# Substitutions in a nanobody against a bacterial GIY-YIG domain-containing protein

Target sequence: MKGYVYILASKRNGTLYTGVTRDLPRRLLEHQNDLTPGFTSRYGVKTLVWFEEFDLLTSAITREKTMKKWPRKWKLNLIEELNPEWEDISHHLHGL

Starting nanobody: EVQLVESGGGLVQAGGSLRLFCAASGFTFSSSTMAWLRQAPGKRREWVALITANGLIAYAKSVKDRFTISRDNAKNTVSLQMNSLKPEDTAIYFCAKRDTSGDGSTVSWGQGTQVTVSS

Backbone model:
Amino acid sequence: MKGYVYILASKRNGTLYTGVTRDLPRRLLEHQNDLTPGFTSRYGVKTLVWFEEFDLLTSAITREKTMKKWPRKWKLNLIEELNPEWEDISHHLHGL
Amino acid sequence: EVQLVESGGGLVQAGGSLRLFCAASGFTFSSSTMAWLRQAPGKRREWVALITANGLIAYAKSVKDRFTISRDNAKNTVSLQMNSLKPEDTAIYFCAKRDTSGDGSTVSWGQGTQVTVSS
Repeated sequence: MKGYVYILASKRNGTLYTGVTRDLPRRLLEHQNDLTPGFTSRYGVKTLVWFEEFDLLTSAITREKTMKKWPRKWKLNLIEELNPEWEDISHHLHGL
Repeated sequence: EVQLVESGGGLVQAGGSLRLFCAASGFTFSSSTMAWLRQAPGKRREWVALITANGLIAYAKSVKDRFTISRDNAKNTVSLQMNSLKPEDTAIYFCAKRDTSGDGSTVSWGQGTQVTVSS
């Protein structure tokens, strides 16, 4: 029932991607291990710079839809509130 | 009213250890993402560690493998075990709570506890 909203970046102050998932560690592995080259996904946005957990997946989906409509500046402010250095959070995920 | 009270700070020599505690009240602790942040003089506040209600944990690169965040939902506390301390860890450490229940992101902060690491 838990859901996760997350933001990936191509680099510090780079291209942003907002996503939602039930399983954040698995989703990040999928982004990092894109073995199906399709389009230019390998140039894609892979650095986890922000995430949040929601009690309900439906709440996370609603939040993700809202955030996709946000101005870029609002997403930058959100990231920098807790991650001003744009560190890759995925390297240090534990638990679940 | 949300209250976050940090404790356990102090003066320690480089290579030493400290354990910080945050007592939380005024909200549903067991369903909240909790974090530790720090601010050194003249620098931005930066994250140190966070722990979600489901137990997902993340650490800043600068503290990885040296610091351990944990939570005790029965006591409404979050803790930060800090090992192998370095002078650059000197800062005021803040406990923080994030509220994402549909209204947008807000963060509540404690007053902070000073950690000073001497050479």

The target is a bacterial GIY-YIG domain-containing protein. At the start, the nanobody's CDR2 lies against the target strand carrying Phe51 and Glu53 and against the target's tail, His92 to Leu96. CDR3 and the framework reach a target helix bearing Leu78, Glu81 and Leu82. Residues are numbered sequentially along each chain, not by an antibody scheme. Every structure and every effect on binding here comes from computation rather than experiment.

1. G55K puts a lysine in CDR2, where Gly55 only grazes target His94 and Gly95. The variant scores level with the starting design, which remains the running best. The lysine makes no more contact than the glycine did.

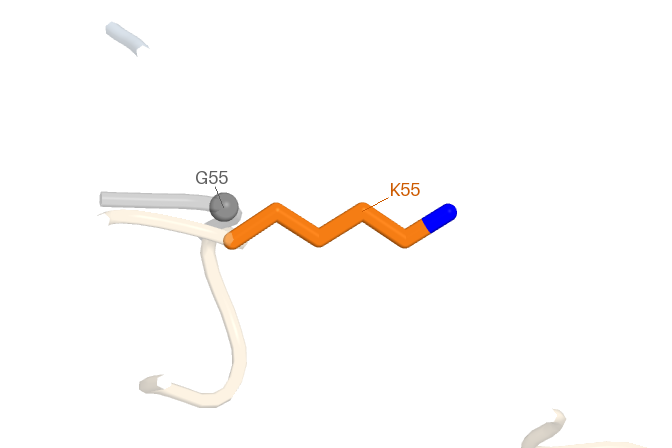
G55K, with the old residue gray and the new orange; target residues, blue in close-ups, are too distant to appear here. These views use one predicted model apiece and draw its polar contacts as dashes; a bond that most other predictions lack is treated as absent in the text.

2. N54T replaces a CDR2 asparagine that rests against target Lys2 and Leu96 and hydrogen-bonds to Tyr4 and, through its backbone, Glu53. This is predicted to impair binding. No reliable pose emerges, though a β-branched side chain may suit this part of the loop poorly.

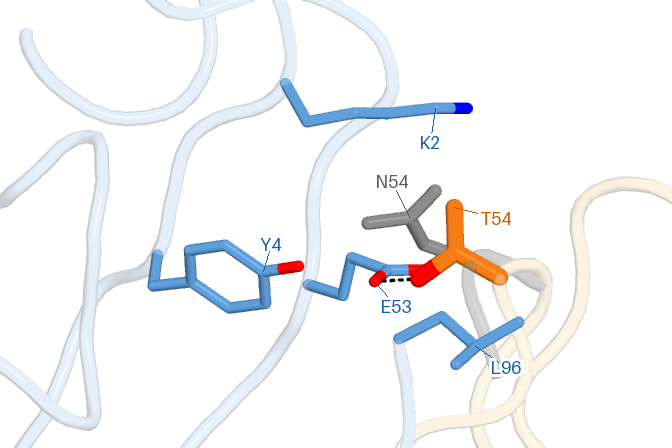
N54T with target Lys2, Tyr4, Glu53 and Leu96.

3. G55Y tries an aromatic ring at the glycine that skims target His94 and Gly95. Predicted binding is essentially unchanged, and the substitution is not kept. The tyrosine merely brushes those residues and Leu96, suggesting that position 55 faces largely away from the interface.

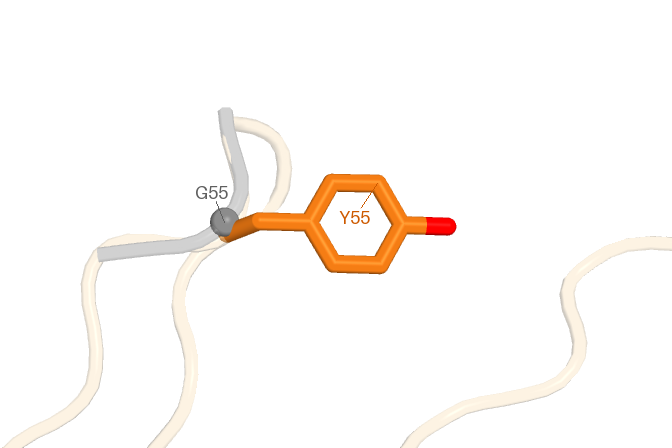
G55Y, with no target residue near enough to draw.

4. T52Y enlarges a CDR2 threonine that sits against target Phe51 and Glu53 and hydrogen-bonds to the latter. The variant scores far below the running best. The model cannot place it with confidence; probably the ring does not fit where threonine makes its short hydrogen bond.

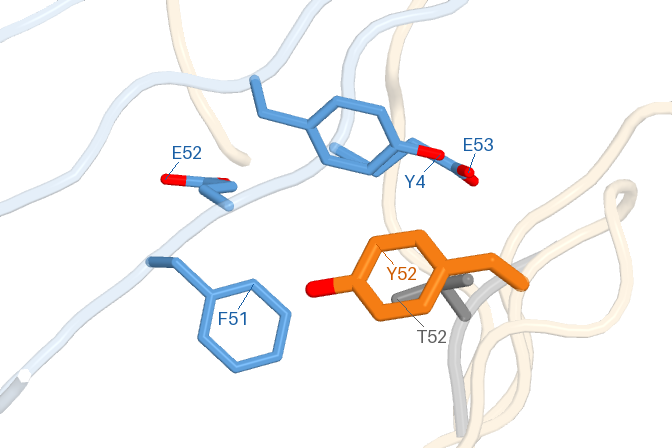
T52Y with target Tyr4, Phe51, Glu52 and Glu53.

5. I57K + A58G changes two CDR2 neighbours. Ile57 lies against target His94 and pairs with it backbone to backbone, while Ala58 lightly contacts target Phe51, Ile89, His92 and Leu93. By the model, this variant is far less likely to bind. Its pose is uncertain; the pair may loosen the segment that follows the target's tail.

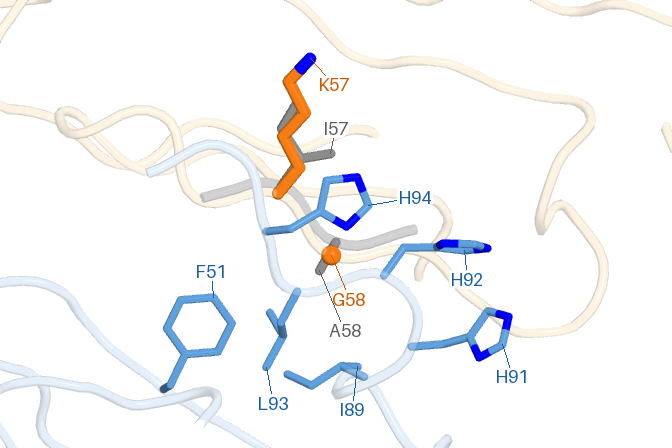
I57K + A58G with target Phe51, Ile89 and His91 to His94.

6. A58H + Y59R replaces the same alanine along with Tyr59, which leans on target His92 and His94. The pair is predicted to impair binding severely. Crowding at position 58 is plausible, but with two substitutions and no dependable pose the cause stays open.

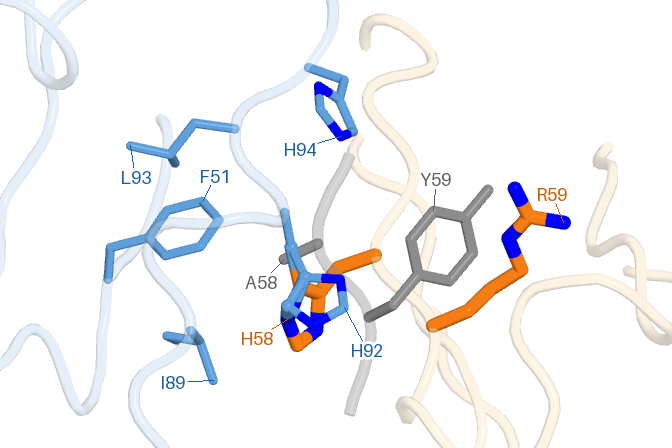
A58H + Y59R with target Phe51, Ile89 and His92 to His94.

7. A35Y alters a CDR1 alanine that has no consistent contact with the target. The variant scores far above the starting design and becomes the running best. Tyr35 reaches target Leu82, and binder Ala58 now settles against target Leu93. The ring likely fills empty space beside a hydrophobic side chain, outweighing the lost hydrogen bond from binder Thr33 to target Glu52.

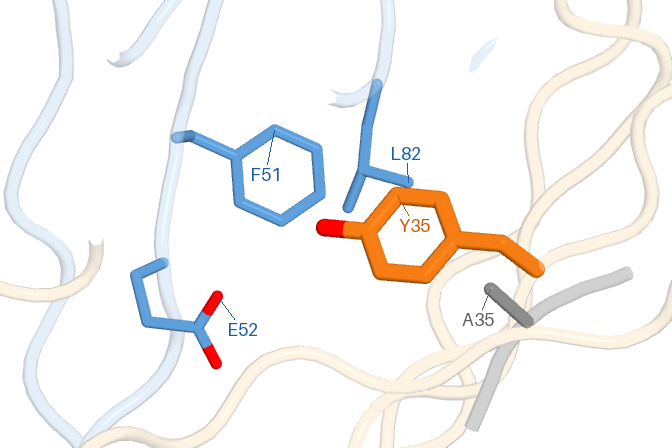
A35Y with target Phe51, Glu52 and Leu82.

8. G102S + V107F moves to CDR3, where Gly102 grazes target Arg63 and Val107 lies against target Glu81 and Leu82. The model makes this variant less likely to bind. Ser102 finds no lasting partner and Phe107 meets the same residues as the valine, so the added bulk reaches nothing new. The contacts do not clearly explain the decline.

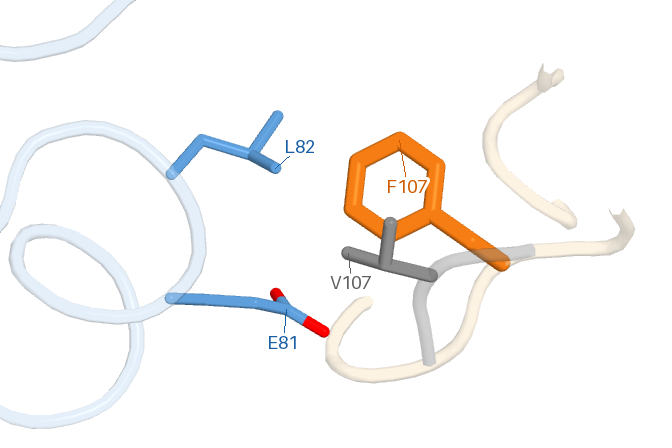
V107F with target Glu81 and Leu82.

9. L50F + G55T changes the CDR2 leucine resting on target Phe51, together with the peripheral Gly55. It scores below the running best. Phe50 extends to target Ile89 and Leu93, but binder Asn54 loses target Lys2 and Tyr4. Since position 55 tolerates lysine and tyrosine, the likelier cause is the larger ring nudging CDR2 aside, though this is not tested alone.

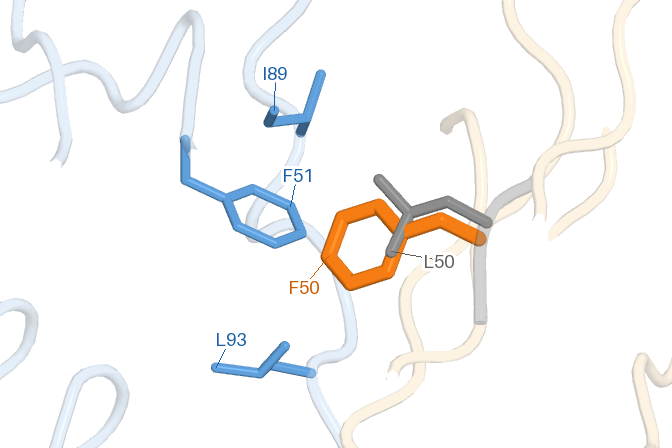
L50F with target Phe51, Ile89 and Leu93.

10. N54G + R98Q removes the asparagine side chain touching target Lys2, Tyr4 and Leu96, and replaces Arg98 of CDR3. That arginine now contacts target Trp50 and Leu82, bonds to the Leu78 backbone and forms a salt bridge with Glu81. The pair is predicted to improve binding, and both are carried forward. Gly54 keeps the backbone bond to target Glu53, while Gln98 stays against target Trp50 and Leu82 and hydrogen-bonds to the tryptophan. Glycine may relax the turn, or a neutral residue may better suit this hydrophobic patch.

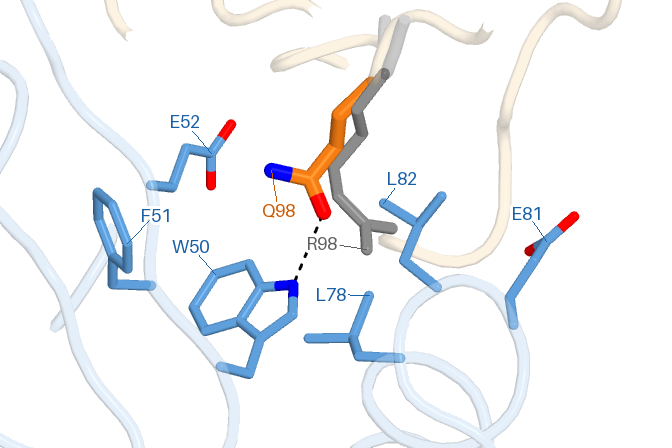
R98Q with target Trp50, Leu78, Glu81 and Leu82.

11. Y35A + I57A takes the ring off target Leu82 and trims the isoleucine whose backbone pairs with target His94. The result scores far below the running best. Ala57 preserves the backbone bond, whereas Ala35 makes no steady contact. Given variant 7, losing the tyrosine probably accounts for much of the drop.

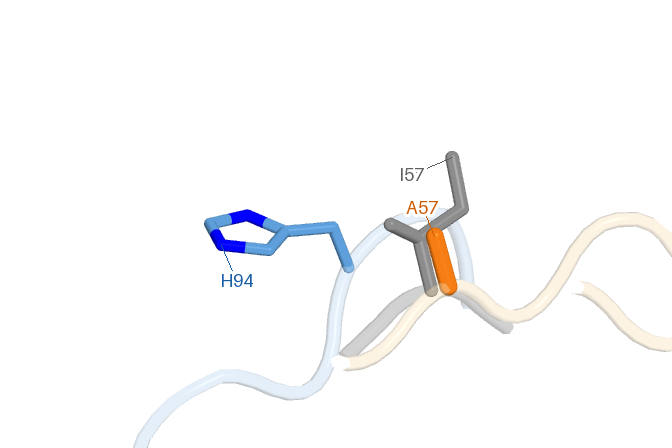
I57A with target His94.

12. Y35R + A58D puts charges where Tyr35 meets target Leu82 and Ala58 meets target Leu93. Binding is predicted to be impaired. Yet Arg35 still touches target Leu82 and forms a salt bridge with Glu52, and Asp58 hydrogen-bonds to target Ser90 and His92. These bonds may not repay the cost of stripping water from two charges beside hydrophobic residues.

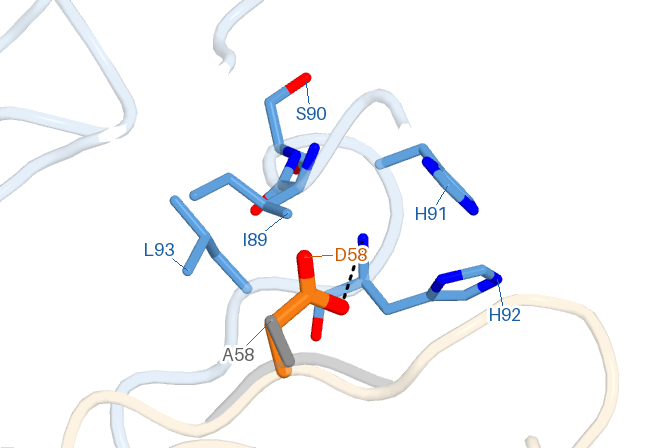
A58D with target Ile89 to Leu93.

13. L56Y + V107K replaces the CDR2 leucine lying against target Tyr4, Pro25 and Leu93, and the valine on target Glu81 and Leu82. This variant is less likely to bind, by the model. Tyr56 keeps the leucine's partners, while Lys107 gains a salt bridge to target Glu81 but leaves Leu82. Binder Gln98 also loses target Trp50, so poorer packing around that patch may contribute.

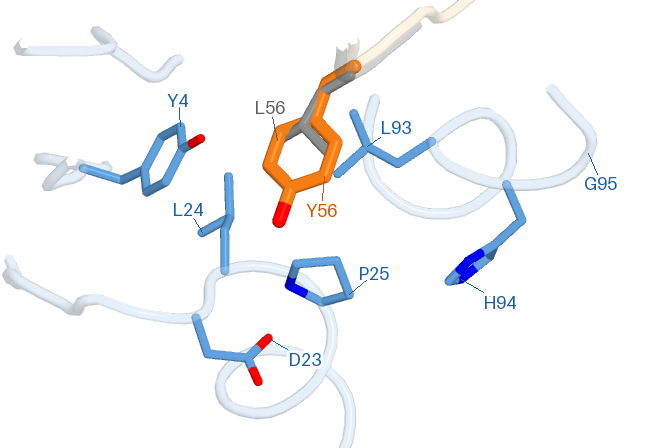
L56Y with target Tyr4, Pro25, Leu93 and their neighbours.

14. Y59S + Q98D shortens a tyrosine that now only brushes target His92, and the glutamine on target Trp50 and Leu82. The pair scores below the running best. Asp98 retains the hydrogen bond to target Trp50 but sits close to Glu52. Repulsion between the carboxylates is a reasonable explanation, although the serine may share responsibility.

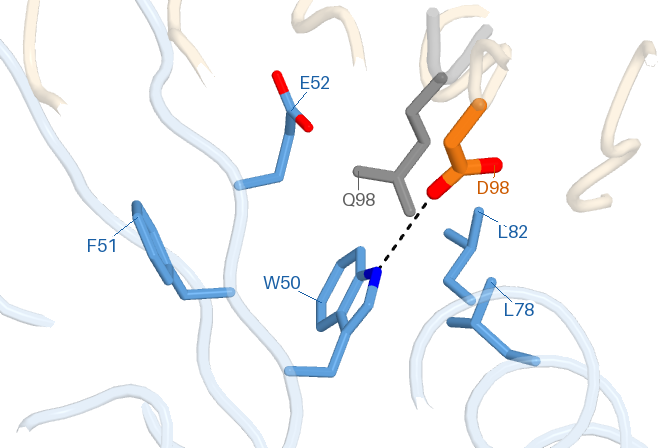
Q98D with target Trp50, Glu52, Leu78 and Leu82.

15. A58S + Y59N exchanges the alanine on target Leu93 and the tyrosine near target His92 for small polar residues. Predicted binding hardly moves, so the running best stands. Ser58 keeps target Leu93 and bonds to the backbone of Ile89 and His91, while Asn59 stays at the margin. The new bonds may simply replace ones made to water.

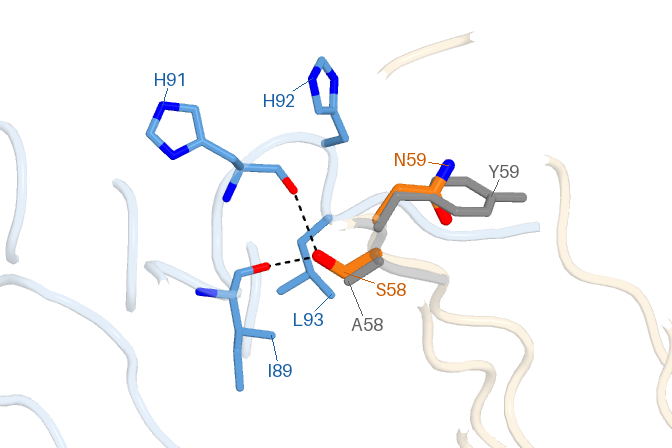
A58S + Y59N with target Ile89, His91, His92 and Leu93.

16. L56D + T100F changes the leucine on target Tyr4, Pro25 and Leu93, and a CDR3 threonine against target Glu52. Together they are predicted to impair binding. Phe100 nestles among target Trp50, Arg63, Met67, Trp70 and Leu78. Asp56 hydrogen-bonds to target Tyr4 but gives up the leucine's packing and approaches target Glu53, where repulsion may outweigh whatever the phenylalanine offers.

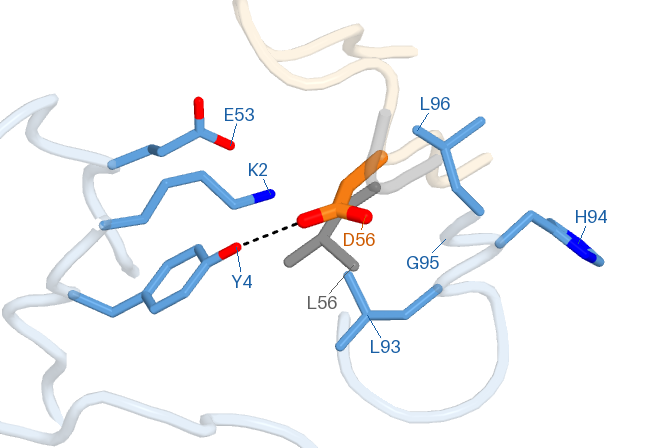
L56D with target Lys2, Tyr4, Glu53 and Leu93 to Leu96.

17. L56Y now comes alone, again replacing the leucine against target Tyr4, Pro25 and Leu93. It scores below the running best, so the tyrosine could suffice to explain variant 13. The contacts are unchanged and give no reason, though the ring may be too bulky here.

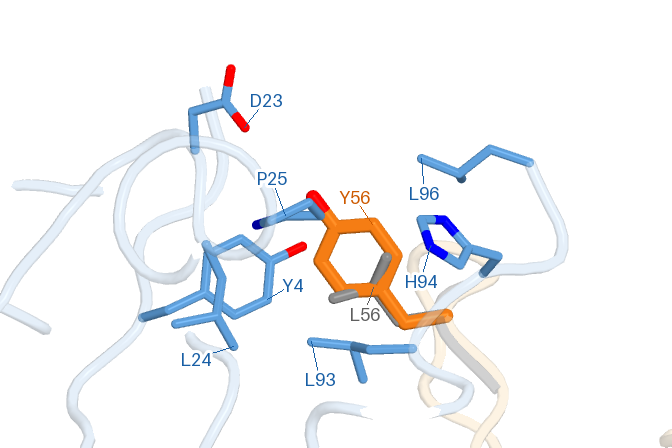
L56Y with target Tyr4, Pro25, Leu93 and Leu96.

18. L56T + Q98I replaces that leucine and the glutamine that hydrogen-bonds to target Trp50 and touches Leu82. By the model, the variant is more likely to bind, and it becomes the running best. Thr56 shifts to target Phe51 and Leu96 and hydrogen-bonds to Glu53. Ile98 lies against target Leu78 and Leu82, and binder Tyr35 takes over the bond to target Trp50. A hydroxyl beside a carboxylate and an aliphatic chain between leucines both make chemical sense, but their contributions cannot be separated.

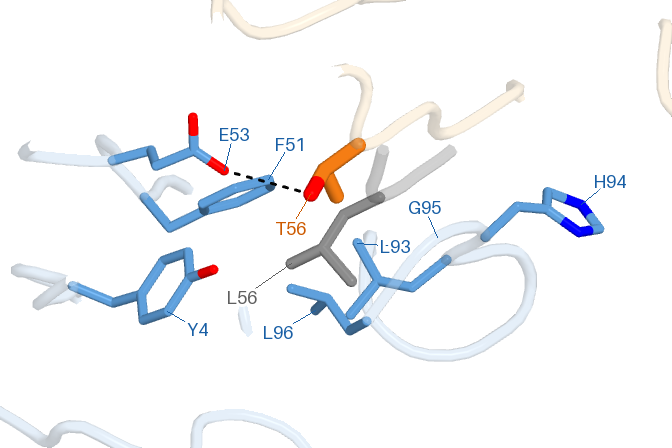
L56T with target Tyr4, Phe51, Glu53 and Leu93 to Leu96.

Variant 18 is the best overall. It carries A35Y + N54G + L56T + R98I, scores far above the starting design and has a confidently predicted interface.

Final nanobody: EVQLVESGGGLVQAGGSLRLFCAASGFTFSSSTMYWLRQAPGKRREWVALITAGGTIAYAKSVKDRFTISRDNAKNTVSLQMNSLKPEDTAIYFCAKIDTSGDGSTVSWGQGTQVTVSS

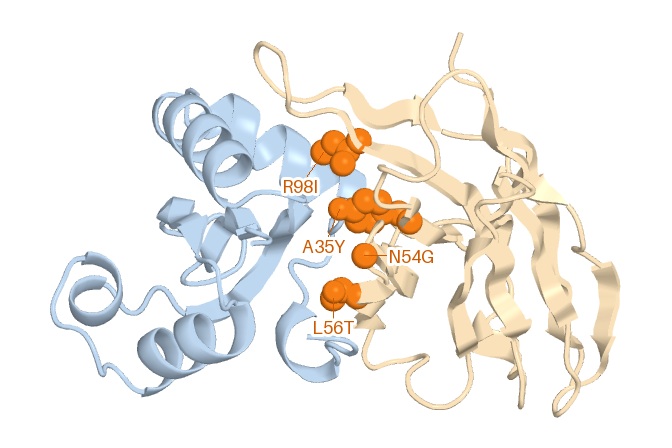
The final complex, with the target pale blue, the nanobody pale orange and side chains that differ from the start as orange spheres.

Against this target, the predictions favor covering the hydrophobic patch formed by its Trp50, Leu78 and Leu82. The clearest gain comes from tyrosine at binder position 35, which offers both a ring and a hydroxyl. An uncharged residue at 98 features in both improving pairs, with isoleucine in the best design, and valine is retained at 107.

Along the target's Phe51, Glu53 and tail, the predictions favor a compact CDR2: Leu50, glycine at 54, threonines at 52 and 56 that hydrogen-bond to the target glutamate, and alanine or serine at 58. Binder position 57 supplies a backbone bond to target His94, while 55 tolerates large side chains without benefit.

They disfavor tyrosine at binder positions 52 and 56, and threonine at 54. On the weaker evidence of paired substitutions, they also disfavor extra bulk at 50 or 58, charges at 35 and 58, and aspartate at 56 or 98, next to target Glu53 or Glu52. New salt bridges are no guarantee of better predicted binding; close, uncharged packing appears to matter more.